Target, a bacterial polymerase nucleotidyl transferase domain-containing protein: MSSETRRDEVLAILQQFKDRRGERYGITRIGLFGSVARGDSGPDSDIDVVYETDAPNLFRASHMRQELEEWMGCHVDVIRLRARMNPRLKARIQNEARYVT

Starting binder, a nanobody (VHH) of 118 residues: EVQLVESGGGLVQPGGSLRLSCTASGMIFNDKMMGWYRQAPGNQRELAATINGLGITFYADSVKGRFTISRDKNTVYLQMNSLKPEDTAVYYCHLREILRGGSQAQYWGQGTQVTVSS

This is the structural model for those sequences.
Amino acid sequence: MSSETRRDEVLAILQQFKDRRGERYGITRIGLFGSVARGDSGPDSDIDVVYETDAPNLFRASHMRQELEEWMGCHVDVIRLRARMNPRLKARIQNEARYVT
Amino acid sequence: EVQLVESGGGLVQPGGSLRLSCTASGMIFNDKMMGWYRQAPGNQRELAATINGLGITFYADSVKGRFTISRDKNTVYLQMNSLKPEDTAVYYCHLREILRGGSQAQYWGQGTQVTVSS
Repeated sequence: MSSETRRDEVLAILQQFKDRRGERYGITRIGLFGSVARGDSGPDSDIDVVYETDAPNLFRASHMRQELEEWMGCHVDVIRLRARMNPRLKARIQNEARYVT
Repeated sequence: EVQLVESGGGLVQPGGSLRLSCTASGMIFNDKMMGWYRQAPGNQRELAATINGLGITFYADSVKGRFTISRDKNTVYLQMNSLKPEDTAVYYCHLREILRGGSQAQYWGQGTQVTVSS
């Protein structure tokens, strides 16, 4: 399976998610990072999602992850981008992330 | 046990059409991610089209505008129009899901041959 086609599929679903759910979760930005974003994923690779929100809420974040898994048909890890976070992870996100519009 | 059975492949001339069907059994599939992948000789298997449980579709650039994926309960279809010789491949039905406990599973059909040749 083409890793670039997998990435494009995931980004298309993520764009629909932002369009339909952005206000519900207060999403200001949402993107894909990690192995799928780099184009070196396998068929079983987890999807790594990064987002920013104007209304951070732990229960909403949990619900968002569950809904993303339903939409993607696979496991999704969700990370909120924060000013204070592991600096290596933050730099990795900054270098790799592909955001939807 | 989950089983995916493809049908509808065959030999067709360039510009022709085929409709592939894949029937899934062994569970309820209408809320699962399903799709069609294809593999030409000597190549890796590649995605052609997917549809999720909400009806959101995705198409590879090579088939966009010519192929249409759709679904009906436990059956997924691929309408292939304006077929070209480069569409010649074995077409595989695919299903993926998240299992209880958070792990995921993939299922593949045995494949159906599509040959586009004058």

The site took in the target's N-terminal helix (including T5, R6, D8, E9, A12, I13 and Q16), nearby R20, the helix end at E69 to M72, the following G73 to H75 loop, and P43, D44 and D46 on another loop. Numbering ran sequentially along each chain, without an antibody scheme. Structures and the effects of swaps were all computed, and none was measured. Each candidate was built on and compared with the reference, the best design up to that point.

The first candidate was T50->R, in CDR2, where the threonine hydrogen-bonded to and packed against target E9. On this prediction, the swap would make binding much weaker. The model could not place the variant reliably. Arginine might seem a natural partner for glutamate, but binder R96 already paired with E9, and there was probably no room for a long side chain where a short one had reached. The swap was dropped.

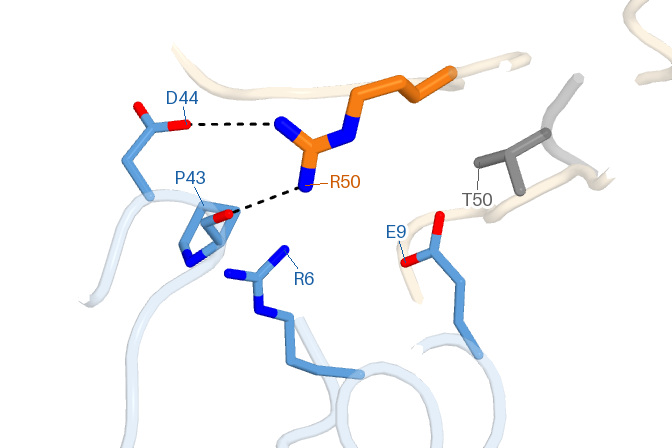
T50->R near target R6, E9, P43 and D44, with the old side chain gray, the new one orange and target residues blue. Throughout, dashed lines are the polar contacts of just the one model drawn; the text counts only contacts that most of the models share.

D31->N changed a CDR1 aspartate that had no steady contact with the target. The swap was a predicted gain for binding. The asparagine had no steady contact either, so direct interactions did not explain the result. Removing a negative charge may have helped opposite a site rich in acidic residues. N31 was carried forward in the new reference.

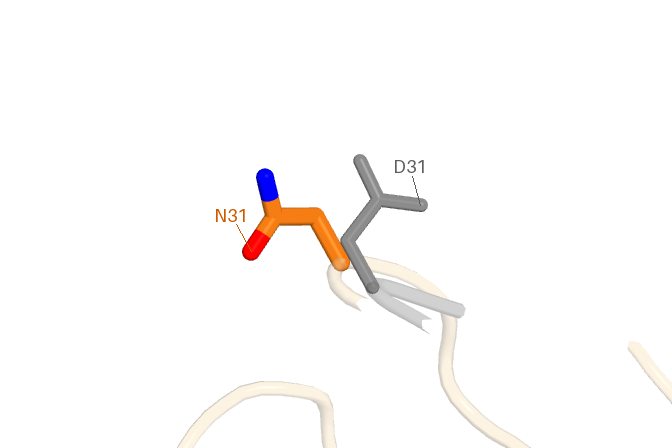
D31->N, with no target residue close enough to be drawn.

R96->L replaced a CDR3 arginine that formed a salt bridge with target E9, hydrogen-bonded to the M72 backbone and packed on G73, while lying near the like charge of target R6. Modelled binding deteriorated sharply against the reference, and no dependable pose emerged. Leucine could supply neither the charge nor the side-chain hydrogen bond, which likely mattered more than any relief from repulsion by R6. R96 stayed.

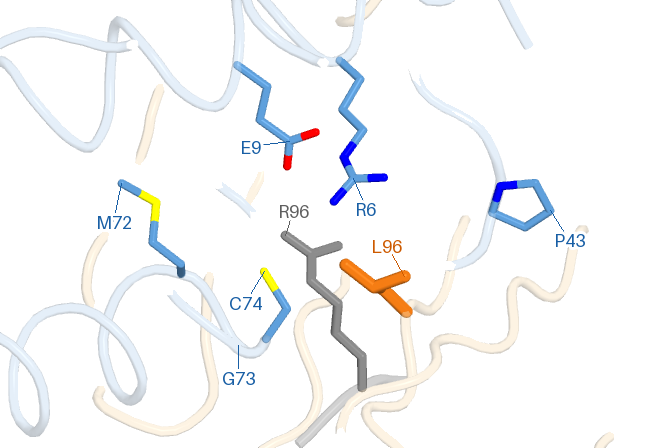
R96->L beside target R6, E9, P43, M72, G73 and C74.

Two CDR2 swaps came together, I56->Q and F58->L. I56 had packed on target Q16, R20 and W71, and F58 on T5, D8, E9 and A12. The pair greatly weakened predicted affinity, leaving the binder's position uncertain. One swap made a hydrophobic contact polar and the other removed a flat ring from the helix surface. Either could have been responsible, and neither was kept.

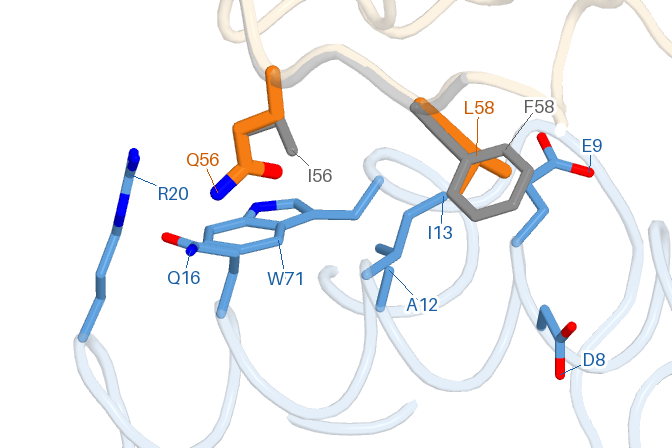
I56->Q and F58->L laid onto the earlier design's pose, near target D8, E9, A12, I13, Q16, R20 and W71.

The next candidate combined F58->H with I98->L. F58 lay along target T5, D8, E9 and A12, while I98 in CDR3 rested on E69, G73, C74 and H75. The computed interaction lost much of its strength against the reference, and the model settled on no clear arrangement. Histidine is smaller and more polar than phenylalanine, and leucine branches farther from the backbone than isoleucine. Both contact patches may have suffered, though the effects could not be separated. The pair was discarded.

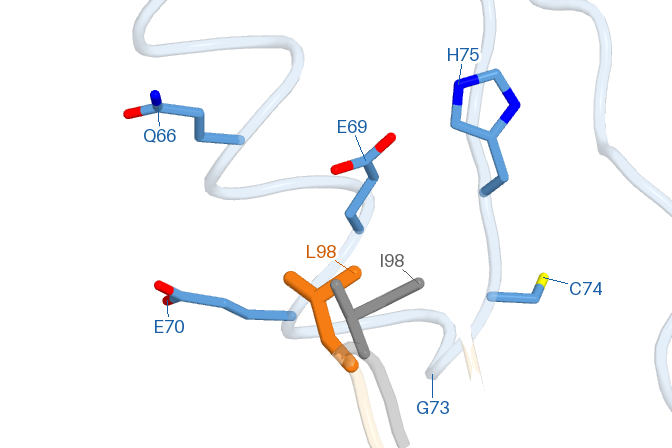
I98->L laid onto the earlier design's pose, near target Q66, E69, E70, G73, C74 and H75.

L54->V and I56->V shortened two CDR2 side chains. Both had packed on target W71, and I56 also on Q16 and R20. On this prediction, the pair would make binding stronger. V54 still touched W71 and added a backbone hydrogen bond to R20, while V56 packed on I13, Q16 and W71. Binder L47 picked up target M1, whereas Y37 lost its packing on P43, T50 its packing on E9, and Q104 a hydrogen bond to D46. The smaller hydrophobic side chains may have let the loop settle closer to I13 and W71, but neither could be credited alone. Both entered the reference.

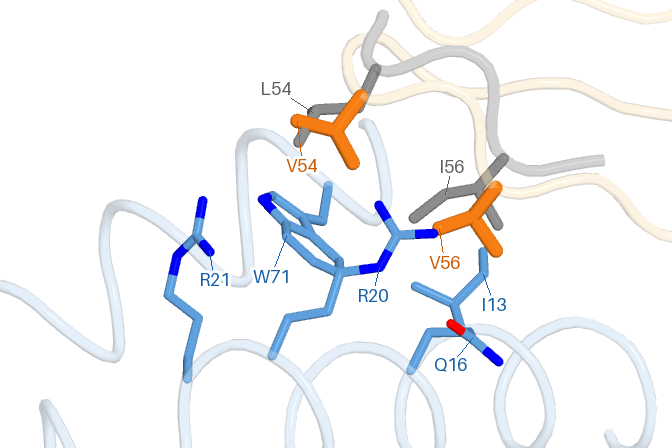
L54->V and I56->V beside target I13, Q16, R20, R21 and W71.

N52->H in CDR2 was paired with G102->R in CDR3. N52 had hydrogen-bonded to the backbone of target W71, and the backbone of G102 to H75. The pair was a large predicted loss for binding. H52 kept the W71 bond and packed on I13, and R102 formed a salt bridge with D44, but the pose shifted. Binder N31, M33 and V56 gained contacts with G73, E9 and A12, respectively. Meanwhile M33 left M72, and framework R45 and L47 left target M1. The added bulk at either position may have displaced the binder, and attractive new contacts did not appear to compensate. The reference was unchanged.

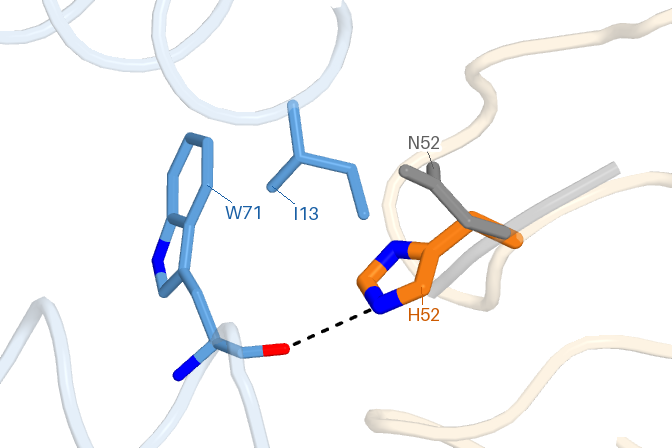
N52->H near target I13 and W71, with the old binder laid onto the new pose.

F58->Y added a hydroxyl to the ring that, in this reference, packed on target T5, D8 and E9. Predicted binding deteriorated. The tyrosine touched D8, E9 and A12 but no longer T5. The hydroxyl perhaps nudged the ring along the helix or was costly to bury, suggesting a preference for a wholly nonpolar ring. F58 was retained.

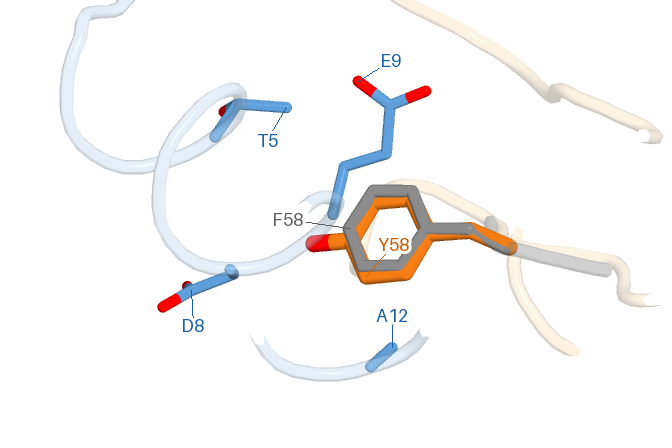
F58->Y against target T5, D8, E9 and A12.

F58->S put a small polar residue in place of the same ring over target T5, D8 and E9. This severely weakened computed affinity, and no trustworthy complex was obtained. Serine presumably left the helix face uncovered. Even charged residues such as D8 and E9 offer carbon atoms for a broad ring to lie on. The swap was rejected.

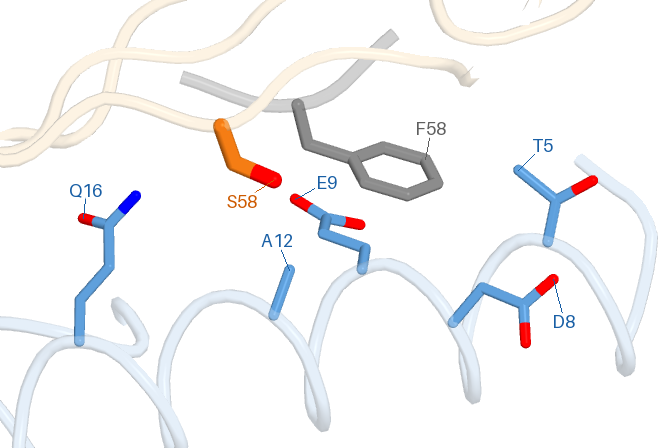
F58->S near target T5, D8, E9, A12 and Q16.

G102->S gave a side chain to the CDR3 glycine whose backbone hydrogen-bonded to target H75. The modelled interaction kept about the strength of the reference. Serine made the same backbone bond and nothing more, so the position seemed to tolerate a small side chain without profiting from it. G102 remained.

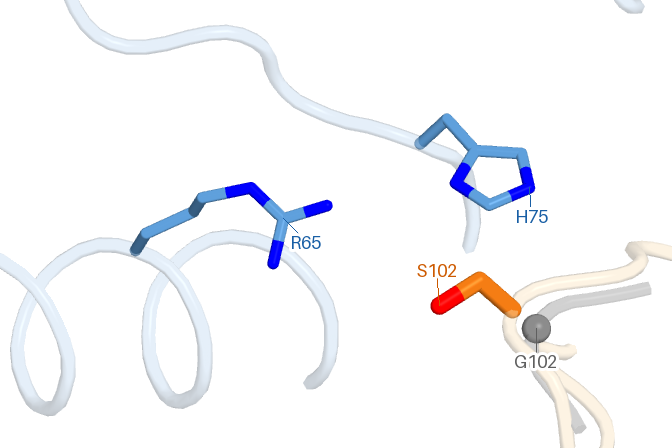
G102->S near target R65 and H75.

N52->Q lengthened by one carbon the amide that hydrogen-bonded to the backbone of target W71. On this prediction, binding would be far weaker. The variant could not be positioned with any certainty. A backbone partner has little freedom to move, so the longer amide probably overshot it or crowded the loop. That reading also fitted the earlier candidate carrying a bulkier histidine here. N52 was kept.

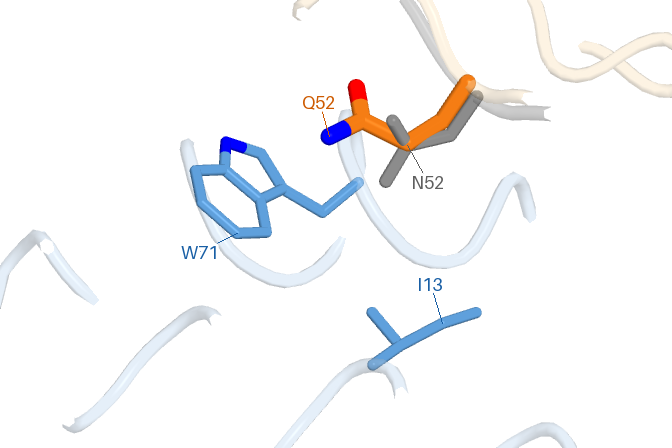
N52->Q beside target I13 and W71.

R96->D reversed the charge of the residue that bridged to target E9, bonded to the M72 backbone and touched G73, close to R6. It was a heavy loss for predicted binding, with no credible pose. Aspartate might have complemented R6, but it would also repel E9 and could not donate the hydrogen bond. Together with the leucine result, this pointed to a need for arginine's reach, charge and donor groups. The swap was set aside.

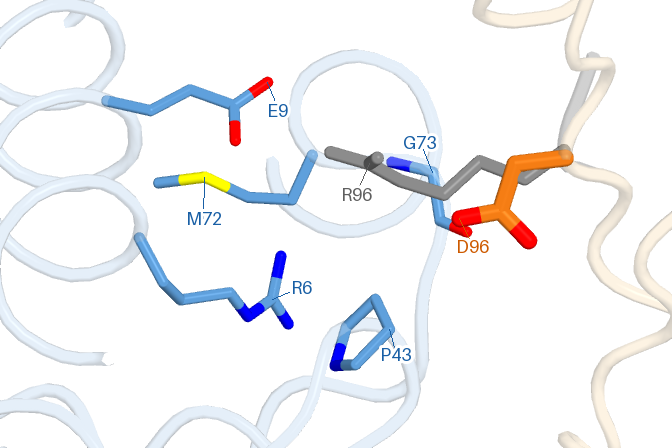
R96->D near target R6, E9, P43, M72 and G73.

F58->H was next combined with Q104->M. F58 covered target T5, D8 and E9, and Q104 in CDR3 packed on C74 and H75 and hydrogen-bonded to the H75 backbone. Computed binding fell far below the reference, and the placement was unresolved. Methionine lacks the amide for that bond, but every other candidate altering F58 had also done worse, so the cost of losing Q104 remained unknown. Neither swap was adopted.

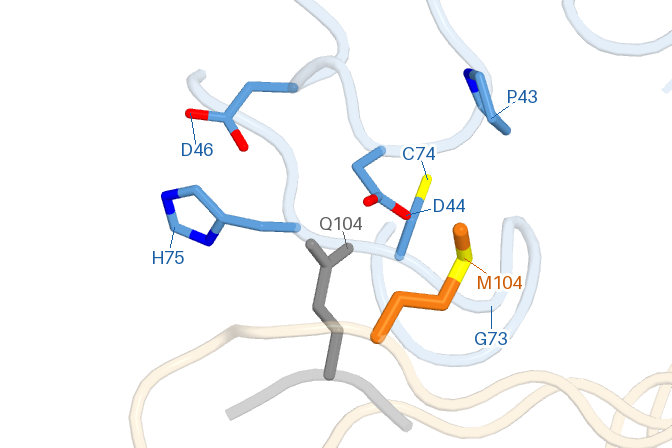
Q104->M beside target P43, D44, D46, G73, C74 and H75.

M33->A trimmed a CDR1 methionine that packed on target M72. This left predicted affinity about as it was. Alanine only grazed M72 and G73, while T50 regained its packing on E9 and L47 lost M1. The long methionine apparently offered little net benefit. The reference stood.

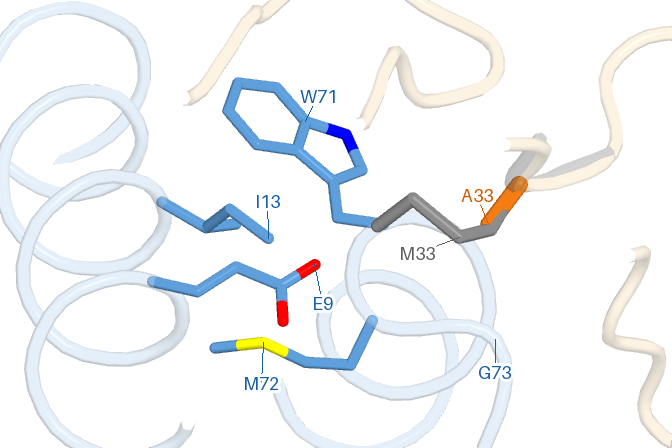
M33->A near target E9, I13, W71, M72 and G73.

M33->V placed a short, branched side chain at the same contact with target M72. The modelled interaction gained strength over the reference. Valine kept the packing on M72, binder N31 now touched E70, and L47 lost M1. Valine probably preserved the hydrophobic contact that alanine mostly gave up, with less bulk and flexibility than methionine. V33 was carried forward.

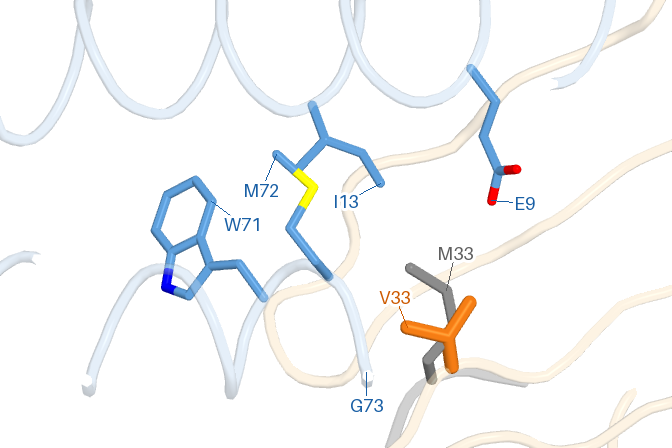
M33->V near target E9, I13, W71, M72 and G73.

I98->V removed one carbon from the CDR3 residue packing on target E69, C74 and H75. On this prediction, binding would be about the same. V98 touched only C74, and F58 picked up A12. The outer contacts of I98 may have contributed little, or been offset by that gain. I98 stayed.

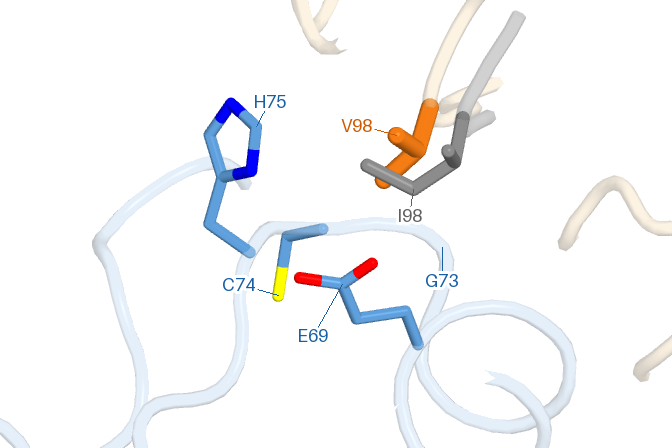
I98->V beside target E69, G73, C74 and H75.

The best design overall carried D31->N, M33->V, L54->V and I56->V. It was predicted to bind far better than the start, with a confidently modelled interface.

Final sequence: EVQLVESGGGLVQPGGSLRLSCTASGMIFNNKVMGWYRQAPGNQRELAATINGVGVTFYADSVKGRFTISRDKNTVYLQMNSLKPEDTAVYYCHLREILRGGSQAQYWGQGTQVTVSS

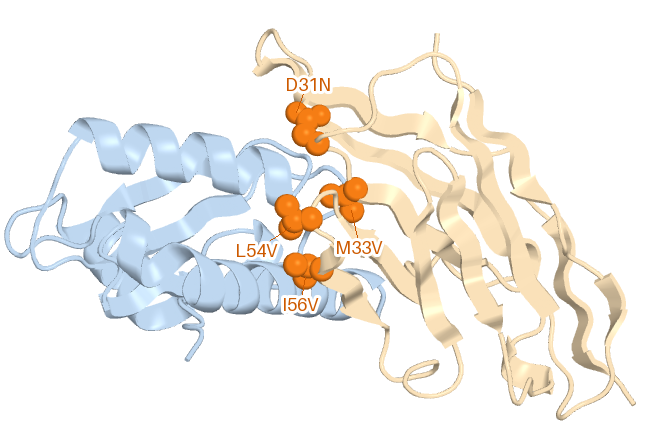
The final complex, with the target pale blue, the binder pale orange and the side chains that differ from the start as orange spheres.

Taken together, the predictions favored a binder that met target E9 with both a short hydrogen-bonding T50 and the charged R96, which also reached the M72 backbone. They favored the short amide of N52 at the W71 backbone and the nonpolar ring of F58 across T5, D8 and E9. These positions appeared to carry the interface. Around them, compact hydrophobic side chains did best: valine at binder position 33 against M72, and valines at 54 and 56, tested only as a pair, against the I13 and W71 patch. Neutral asparagine was preferred to aspartate at 31. Position 98 accepted isoleucine or valine and position 102 glycine or serine, while Q104 bonded to the D44 and H75 backbones but was never changed alone. The changes to avoid, by these predictions, were longer side chains at 50 or 52, loss of the arginine at 96, and a smaller or more polar residue at 58.